Engineer: The target is the ribosomal subunit interface protein from Borreliaceae: MEPKIQTVNYSLNENEKNFILKKLEKFDTHIKKHIDNLKITIKKEHELFKLDAHIHFNWGKIIHIREDGKILLNLIDSAIARLYKTATKEKEKKNNK

The starting antibody Fv, with heavy (HC) and light (LC) chains each numbered sequentially, is: VH: QVQLVQSGAEVKKPGASVKVSCKAFGYTFTSYYMHWVRQAPGQGLEWVGWIDPDDGDTRYAQKFQGRVTMTRDTSISTAYMELSRLRSDDTAVYYCARPPLGKDKQTVSWGQGTMVTVSS VL: DIQMTQSPSSVSASVGDRVTIACQASQYVDIQLNWYQQRPGKAPQLLIYAASFLASGVPSRFSGSGSGTDFTLTINSLQPEDFATYYCQQSDPPPLTFGGGTKLEIK

Folding the sequences together gives this model.
Amino acid sequence: MEPKIQTVNYSLNENEKNFILKKLEKFDTHIKKHIDNLKITIKKEHELFKLDAHIHFNWGKIIHIREDGKILLNLIDSAIARLYKTATKEKEKKNNK
Amino acid sequence: QVQLVQSGAEVKKPGASVKVSCKAFGYTFTSYYMHWVRQAPGQGLEWVGWIDPDDGDTRYAQKFQGRVTMTRDTSISTAYMELSRLRSDDTAVYYCARPPLGKDKQTVSWGQGTMVTVSS
Amino acid sequence: DIQMTQSPSSVSASVGDRVTIACQASQYVDIQLNWYQQRPGKAPQLLIYAASFLASGVPSRFSGSGSGTDFTLTINSLQPEDFATYYCQQSDPPPLTFGGGTKLEIK
């Protein structure tokens, strides 16, 4: 899947961008098929990074995750792990009777 | 430009079935769920159910469970809703709708509606 | 199932007025709430998704707020084309449910 990545007061290098893309590519195919759009915003404020992510699922649900951290790659890793866990949970909920 | 075009109006007797079609244009049909919503004359909106056109998986509102079947034909980008054992209180305009998703800033596309009249 | 309660059921207002429409969910729905506008004889059209985000092409005089169970649609400086019926809808979890509607009429 191809995320829309925005930055504020920071510019991602190729290694950081590729780190995001590699993490997202590891998502289970059954989860990825339900993600219509993923937007990630990374903002640097002083020594703190803030990550904001929106997932738009193809049945109409939109979820939103916010995290912050001092080390960007650790923040990306944690946020994407939470995105995956949340997406998995939401997929199960949409089919619950 | 996303467009959903529905089949024409239907007049049915109680006990009959009706099958409404919804043809999708301007987007990848299998990439988005299709919702069905109805509106009785002078009344509000009521969700009937949805279908994932990719694998045909469905979910129906409880009041329609056992009477409604949603299907699709991916070769012609068309979704269908069939409602059986019709009653007079099933008289409504039936809409198909794509959810507020996509790259064009969460535009929702609704079909033009199909009036189904159930009368003796 | 989640019940959606809209108030008021109707409102009379003049061009240029500010109108506020409330929507309350019977259970927590986070931000999963849409607002639709329906003109007579037409299909509904999306105004607001995820409680506060404007749909494409919707004028900035429309705004949405709220989360959890209490939501508000606000129309600033009403225009003649804004006289219609407005519906809220919880968009997750299924079954998706709509409010009863608010008819906005010219005074």
């Amino acid at each position: 899947m191809e995320p829309k990545i925005q930055t504020v007061n920071y510019s991602l290098n190729e290694n950081e961008k590729n780190f995001i893309l590699k993490k997202l590519e590891k998502f289970d195919t059954h989860i990825k098929k339900h993600i219509d759009n993923l937007k990630i915003t990374i903002k640097k404020e002083h020594e703190l990074f803030k990550l904001d992510a929106h997932i738009h699922f193809n049945w109409g649900k939109i979820i939103h995750i916010r995290e912050d951290g001092k080390i960007l790659l650790n923040l990306i890793d944690s946020a994407i792990a939470r995105l995956y866990k949340t997406a998995t949970k939401e997929k199960e909920k949409k089919n619950n009777k | 430009q996303v467009q959903l075009v529905q089949s024409g109006a239907e007049v049915k007797k109680p006990g009959a079935s009706v099958k409404v079609s919804c043809k999708a244009f301007g987007y990848t049909f299998t990439s988005y769920y299709m919702h069905w919503v109805r509106q009785a004359p002078g009344q509000g909106l009521e969700w009937v159910g949805w279908i994932d056109p990719d694998d045909g998986d469905t979910r129906y509102a409880q009041k329609f469970q056992g009477r409604v079947t949603m299907t699709r034909d991916t070769s012609i980008s068309t979704a269908y809703m069939e409602l059986s054992r019709l009653r007079s209180d099933d008289t409504a305009v039936y809409y198909c709708a794509r959810p507020p998703l996509g790259k064009d800033k969460q535009t929702v596309s609704w079909g033009q509606g199909t009036m189904v009249t159930v009368s003796s | 199932d989640i019940q959606m309660t809209q108030s008021p059921s109707s409102v009379s207002a003049s061009v240029g007025d500010r109108v506020t429409i409330a929507c309350q969910a019977s259970q927590y729905v986070d931000i999963q709430l849409n607002w639709y506008q329906q003109r007579p004889g037409k299909a509904p059209q999306l105004l607001i998704y995820a409680a506060s985000f404007l749909a494409s092409g919707v004028p900035s005089r429309f705004s949405g707020s709220g989360s959890g169970t209490d939501f508000t649609l606000t129309i600033n400086s009403l225009q003649p084309e804004d006289f219609a019926t407005y519906y809220c809808q919880q968009s997750d979890p299924p079954p998706l449910t709509f409010g009863g509607g608010t008819k906005l009429e010219i005074k």

Analyst: Every structure and every effect on binding discussed here is computed rather than measured.

Engineer: What happens with Y to L at HC position 33, in CDR-H1?

Analyst: It ranks worse, so the starting design remains our template. The tyrosine rests against target H34, N58, W59 and K94, with a hydrogen bond to K94 and a backbone-to-backbone one to N58. The leucine cannot be placed reliably, so its contacts are unknown. A smaller, branched side chain may be a poor substitute for the flat ring.

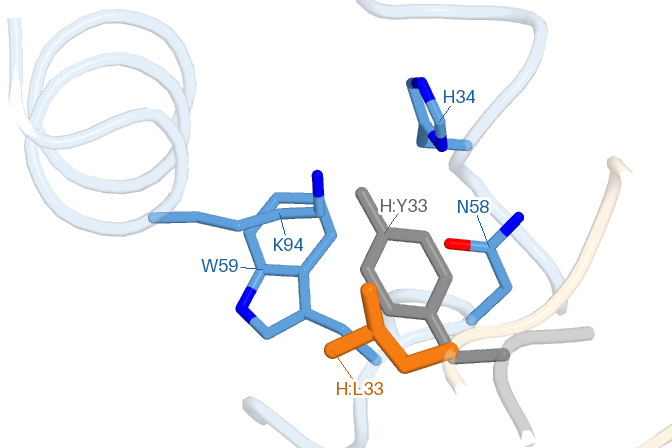
Y to L at HC position 33, with the old side chain gray, the new one orange, and target H34, N58, W59 and K94 blue. Each close-up shows one of several predicted models, with close polar atoms joined by dashes; the discussion ignores those that don't recur across predictions.

Engineer: How about pairing L to F at HC position 101, in CDR-H3, with Q to N at LC position 32, in CDR-L1?

Analyst: The pair ranks about the same, and the template stays. HC L101 grazes target D36 and H56, while phenylalanine grazes only D36. The shorter LC N32 keeps the hydrogen bond to the backbone of target I62 but no longer lies against K61, and LC Y49 loses its packing with target I62. Those losses have no evident net cost in this combination.

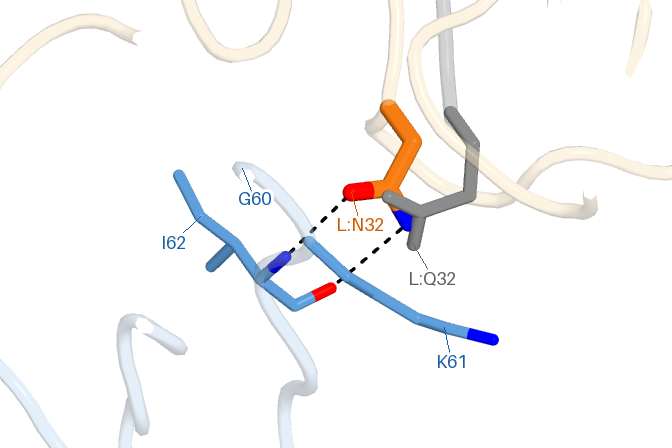
Q to N at LC position 32, beside target G60, K61 and I62.

Engineer: And L to F at HC position 101 alone?

Analyst: The ranking hardly moves, so leucine stays. Either side chain only brushes target D36 and H56, which suggests that the ring finds little extra surface to cover.

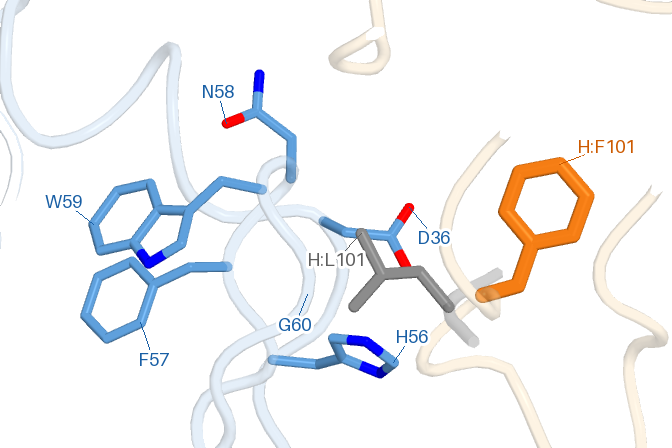
L to F at HC position 101, with nearby target residues including D36 and H56.

Engineer: The next step combines F to Y at LC position 53, in CDR-L2, with S to M at LC position 91, in CDR-L3. How does it fare?

Analyst: It ranks better, and both mutations enter the template. LC position 53 has only marginal contact with target H54, before and after. LC S91 has no stable partner, whereas the longer, nonpolar methionine reaches target G60. Glycine leaves its backbone open to close packing, so this is a plausible source of the gain, but neither mutation is tested alone and the credit belongs to the pair.

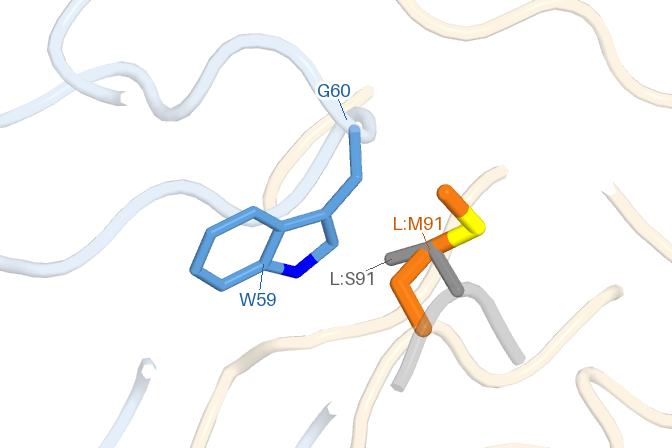
S to M at LC position 91, near target W59 and G60.

Engineer: What does D to R at HC position 55, in CDR-H2, do?

Analyst: That variant ranks lower and is set aside. The aspartate forms a salt bridge with target K33, while arginine makes no lasting contact. The bridge from HC D52 to the same lysine disappears too. Putting a positive charge into this acidic cluster probably disturbs the way the whole loop receives the lysine.

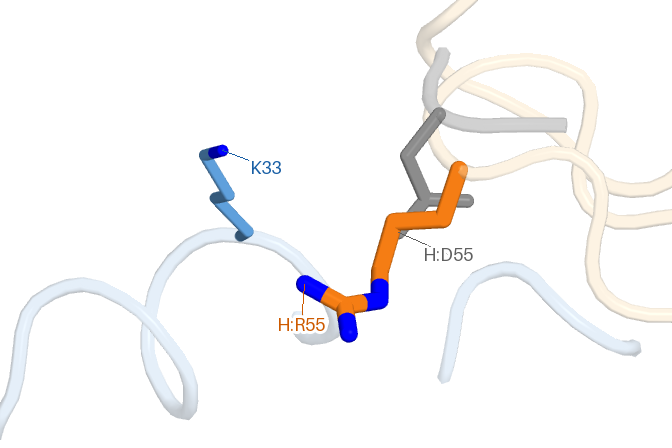
D to R at HC position 55, shown with target K33.

Engineer: Where does P to V at LC position 93, in CDR-L3, land?

Analyst: It ranks higher and becomes the template. Proline has no persistent contact, and valine only skims target K93. Next door, however, LC D92 gains a backbone hydrogen bond to target K61. Proline restricts backbone geometry, so replacing it may let its neighbour settle into a better position.

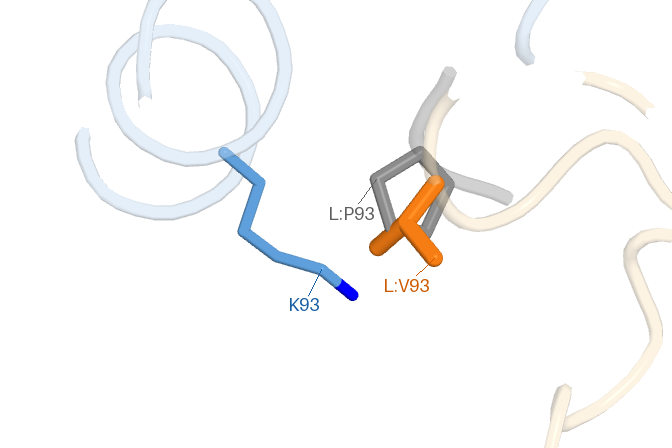
P to V at LC position 93, shown with target K93.

Engineer: What about R to T at HC position 59, in CDR-H2?

Analyst: Threonine ranks better and is carried forward. Arginine hydrogen-bonds to the backbone of target K94 and N96 and lies along K97, while threonine just brushes K94. Elsewhere, HC L101 gains packing against target H56. The local contacts don't explain the gain. One possibility is that removing a long, positive side chain near these lysines is worth more than its hydrogen bonds.

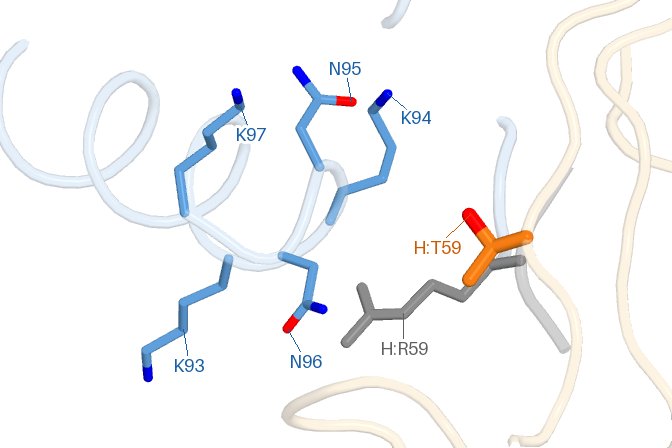
R to T at HC position 59, alongside the target stretch from K93 to K97.

Engineer: How does D to F at LC position 92, in CDR-L3, compare?

Analyst: It ranks far worse, so the template keeps aspartate. In this template LC D92 forms salt bridges with target K61 and K93, despite sitting near the like-charged E90. Phenylalanine preserves the backbone hydrogen bond to K61 but cannot pair with either charge. The salt bridges appear to matter much more than any relief from repulsion.

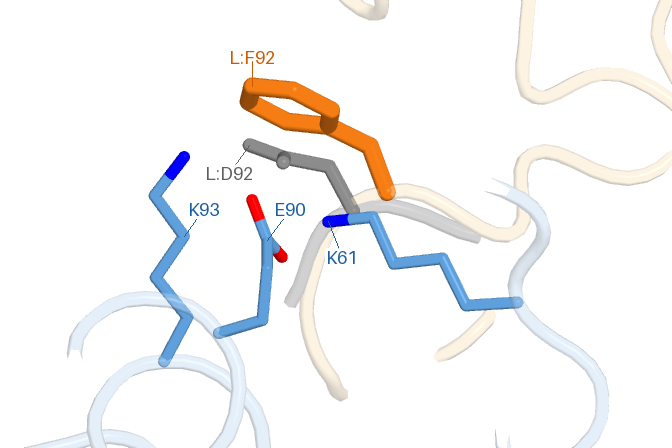
D to F at LC position 92, among target K61, E90 and K93.

Engineer: In the same loop, what comes of P to E at LC position 94?

Analyst: The design ranks far lower, and proline stays. Proline lightly touches target K93 and K94, while glutamate lies against K94 and K97 without forming a salt bridge. HC G102 gains a backbone hydrogen bond to target H56 as HC L101 loses its packing there. These changes don't account for so large a drop. Perhaps this proline, unlike the one replaced beside it, holds a useful loop shape.

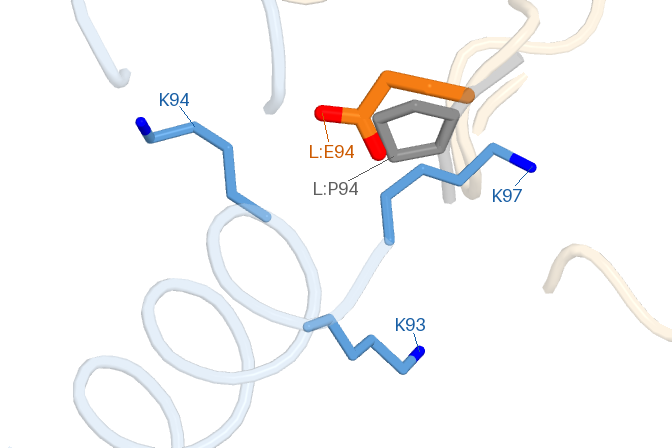
P to E at LC position 94, near target K93, K94 and K97.

Engineer: What does L to F at HC position 101 do on the current template?

Analyst: It ranks about level and is not adopted. Leucine now sits against target D36 and H56, and phenylalanine keeps only D36. The backbone hydrogen bond from HC G102 switches from target D36 to H56, so the loop seems to trade contacts with no net benefit.

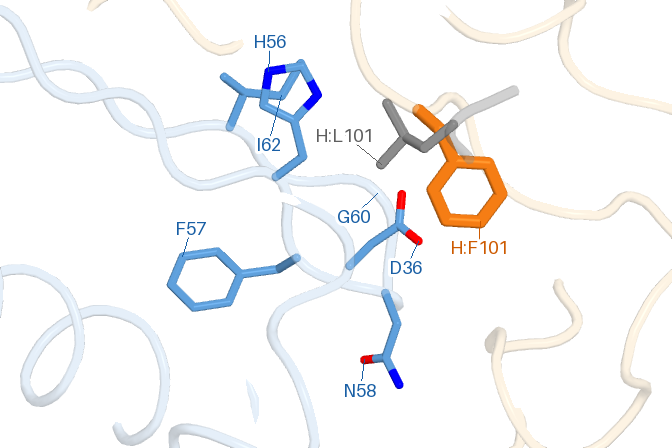
L to F at HC position 101, with target residues including D36, H56 and I62.

Engineer: And P to G at HC position 100, also in CDR-H3?

Analyst: This step ranks higher, giving a new template. Proline has no regular contact and glycine scarcely reaches target D36, but the loop's other contacts change. HC L101 gains a backbone hydrogen bond to target D36 as HC G102 loses its own. HC L101 also packs against target N37, and HC Q106 hydrogen-bonds to target H56. Glycine's backbone freedom probably lets these residues fit more closely.

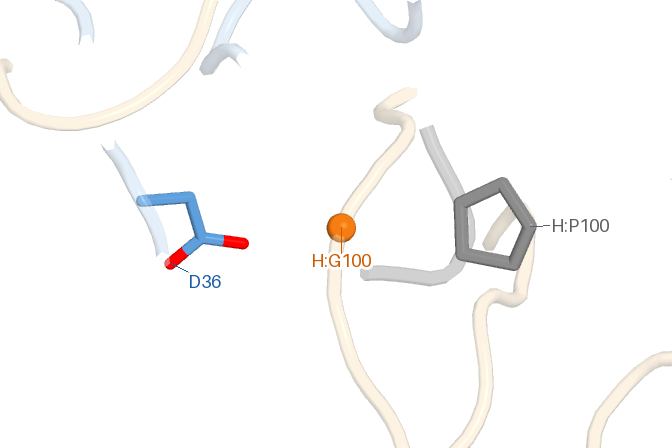
P to G at HC position 100, shown with target D36.

Engineer: With that glycine in place, how does L to H at HC position 101 rank?

Analyst: About the same, so the template is unchanged. Histidine keeps the backbone hydrogen bond to target D36 and the contact with N37. It adds packing and another hydrogen bond at D36 but leaves H56. HC D104 gains packing and a salt bridge with target K39, plus a backbone hydrogen bond to H56, while LC P94 loses its packing with target K94. The added polar contacts may only repay the cost of shedding water.

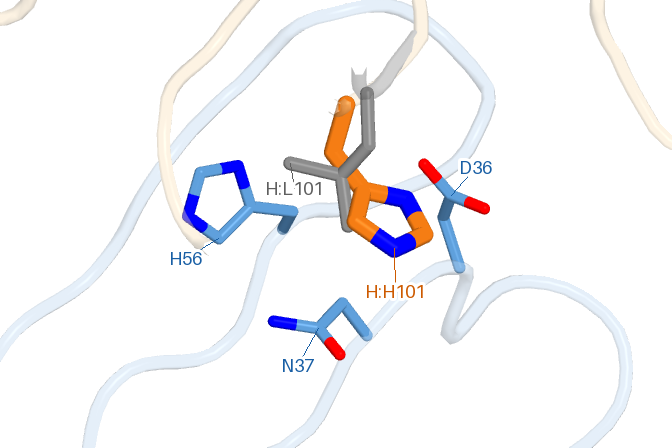
L to H at HC position 101, beside target D36, N37 and H56.

Engineer: Back in CDR-H1, what is the result of Y to W at HC position 33?

Analyst: Tryptophan ranks far worse and is dropped. It still contacts target H34, N58, W59 and K94 and keeps the backbone bond, but its other hydrogen bond goes to N58 instead of K94. Farther off, HC D57 loses a salt bridge with target K97, LC D92 loses packing with target K93, and HC Q106 shifts its hydrogen bond from target H56 to the G60 backbone. I infer that the bulkier ring fits only by displacing other parts of the interface.

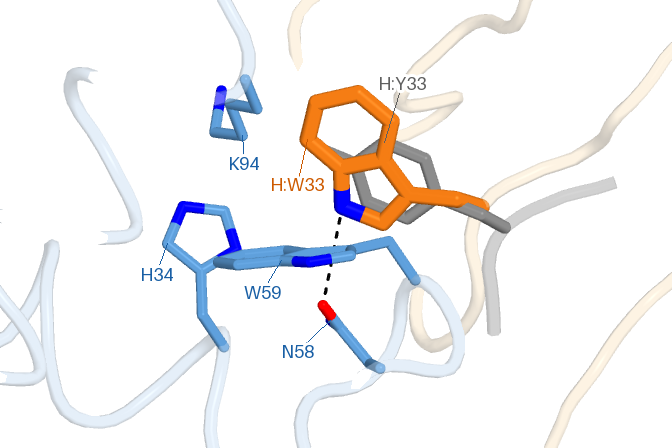
Y to W at HC position 33, among target H34, N58, W59 and K94.

Engineer: How about Y to F at HC position 33?

Analyst: The two rank roughly even, and tyrosine is retained. Phenylalanine preserves the packing against target H34, N58, W59 and K94, along with the backbone bond to N58. The hydrogen bond to target K94 goes, as does the packing of LC P94 against that lysine. This suggests that the ring does most of the work and the hydroxyl is dispensable.

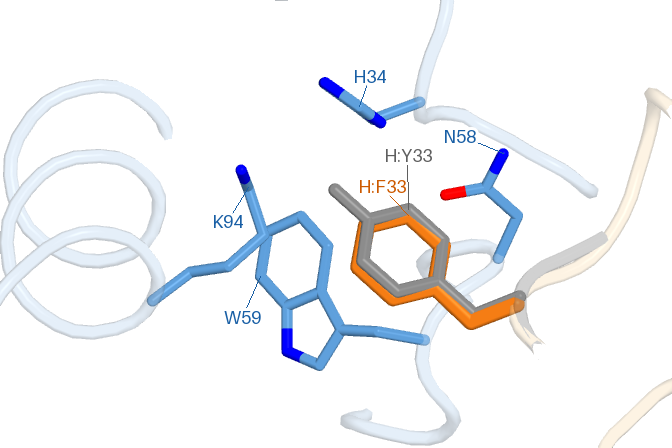
Y to F at HC position 33, with target H34, N58, W59 and K94.

Engineer: And Y to N at HC position 33?

Analyst: That ranks far lower, leaving the template as it is. Asparagine keeps the backbone bond to target N58, but of the ring's packing partners only W59 remains. Also lost are the hydrogen bonds from HC L101 to target D36 and from HC Q106 to target H56, and the packing of LC D92 against target K93. A small polar side chain apparently leaves this site underfilled.

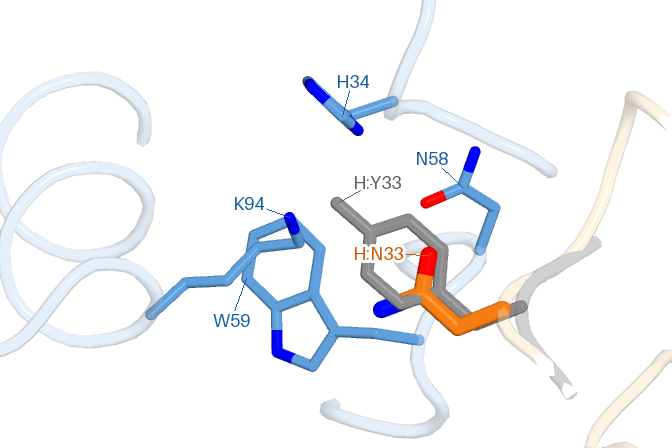
Y to N at HC position 33, near target H34, N58, W59 and K94.

Engineer: How does L to F at HC position 101 fare now that it follows a glycine?

Analyst: There is no real change in rank, and leucine remains. Both residues make the backbone hydrogen bond to target D36 and rest against N37 and H56. A backbone bond needs no particular side chain, which may explain why leucine, phenylalanine and histidine all rank alike.

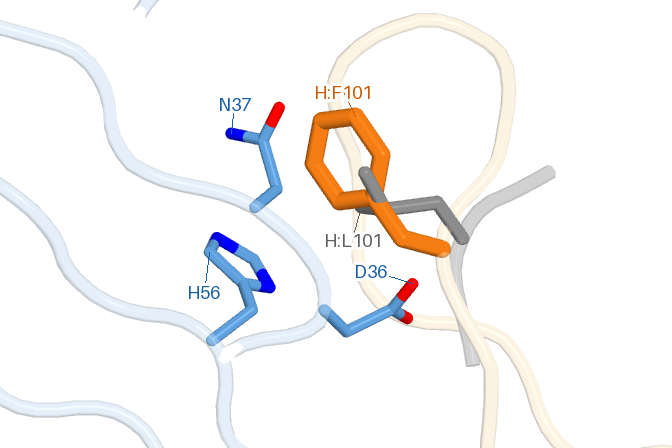
L to F at HC position 101, beside target D36, N37 and H56.

Engineer: What about S to Q at HC position 31, in CDR-H1?

Analyst: It ranks much like the template and is not kept. Serine and glutamine each hydrogen-bond to target N58 through their own backbone, and the longer side chain adds no contact.

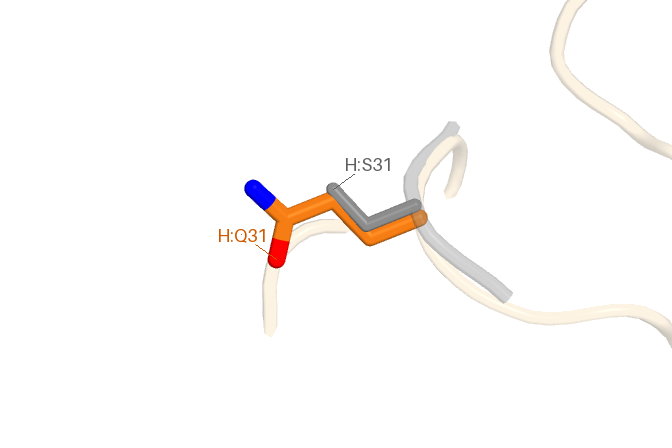
S to Q at HC position 31, with no target residue near enough to be drawn.

Engineer: Which design ranks highest overall?

Analyst: It carries R to T at HC position 59, P to G at HC position 100, F to Y at LC position 53, S to M at LC position 91 and P to V at LC position 93. It ranks far better than the start, and its interface is predicted with confidence. Its sequence is: VH: QVQLVQSGAEVKKPGASVKVSCKAFGYTFTSYYMHWVRQAPGQGLEWVGWIDPDDGDTTYAQKFQGRVTMTRDTSISTAYMELSRLRSDDTAVYYCARPGLGKDKQTVSWGQGTMVTVSS VL: DIQMTQSPSSVSASVGDRVTIACQASQYVDIQLNWYQQRPGKAPQLLIYAASYLASGVPSRFSGSGSGTDFTLTINSLQPEDFATYYCQQMDVPPLTFGGGTKLEIK

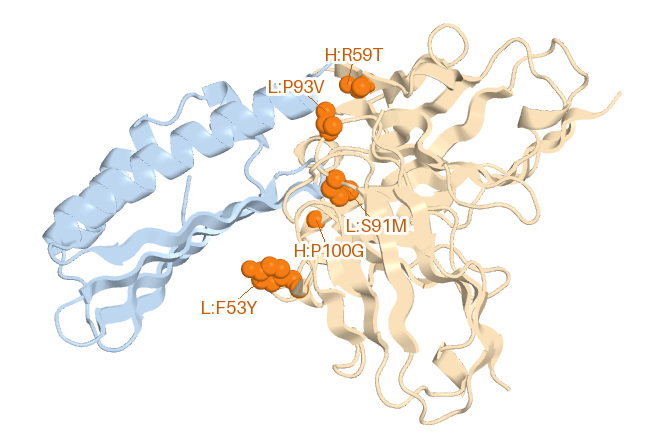
The whole final complex, with the target pale blue, the binder pale orange and side chains that differ from the start as orange spheres.

Engineer: So what does this target want from a binder?

Analyst: The predictions favor a single six-membered aromatic ring at HC position 33, against target H34, N58, W59 and K94. Tyrosine or phenylalanine serves, while leucine ranks lower and tryptophan and asparagine far lower. They also favor acids placed to pair with lysines: HC D55, alongside D52 and D54, at target K33, and LC D92 at target K61 and K93. Avoid arginine at HC position 55 and phenylalanine at LC position 92, and prefer threonine to arginine at HC position 59.

Around those anchors, they favor LC M91 and Y53 together, which in the final model pack against target G60 and hydrogen-bond to target H64, respectively. Prolines need judging one at a time. Glycine does better at HC position 100 and valine at LC position 93, but LC P94 is much preferred to glutamate, even with target lysines nearby. HC positions 31 and 101, which hydrogen-bond through their backbones, tolerate the side chains tried.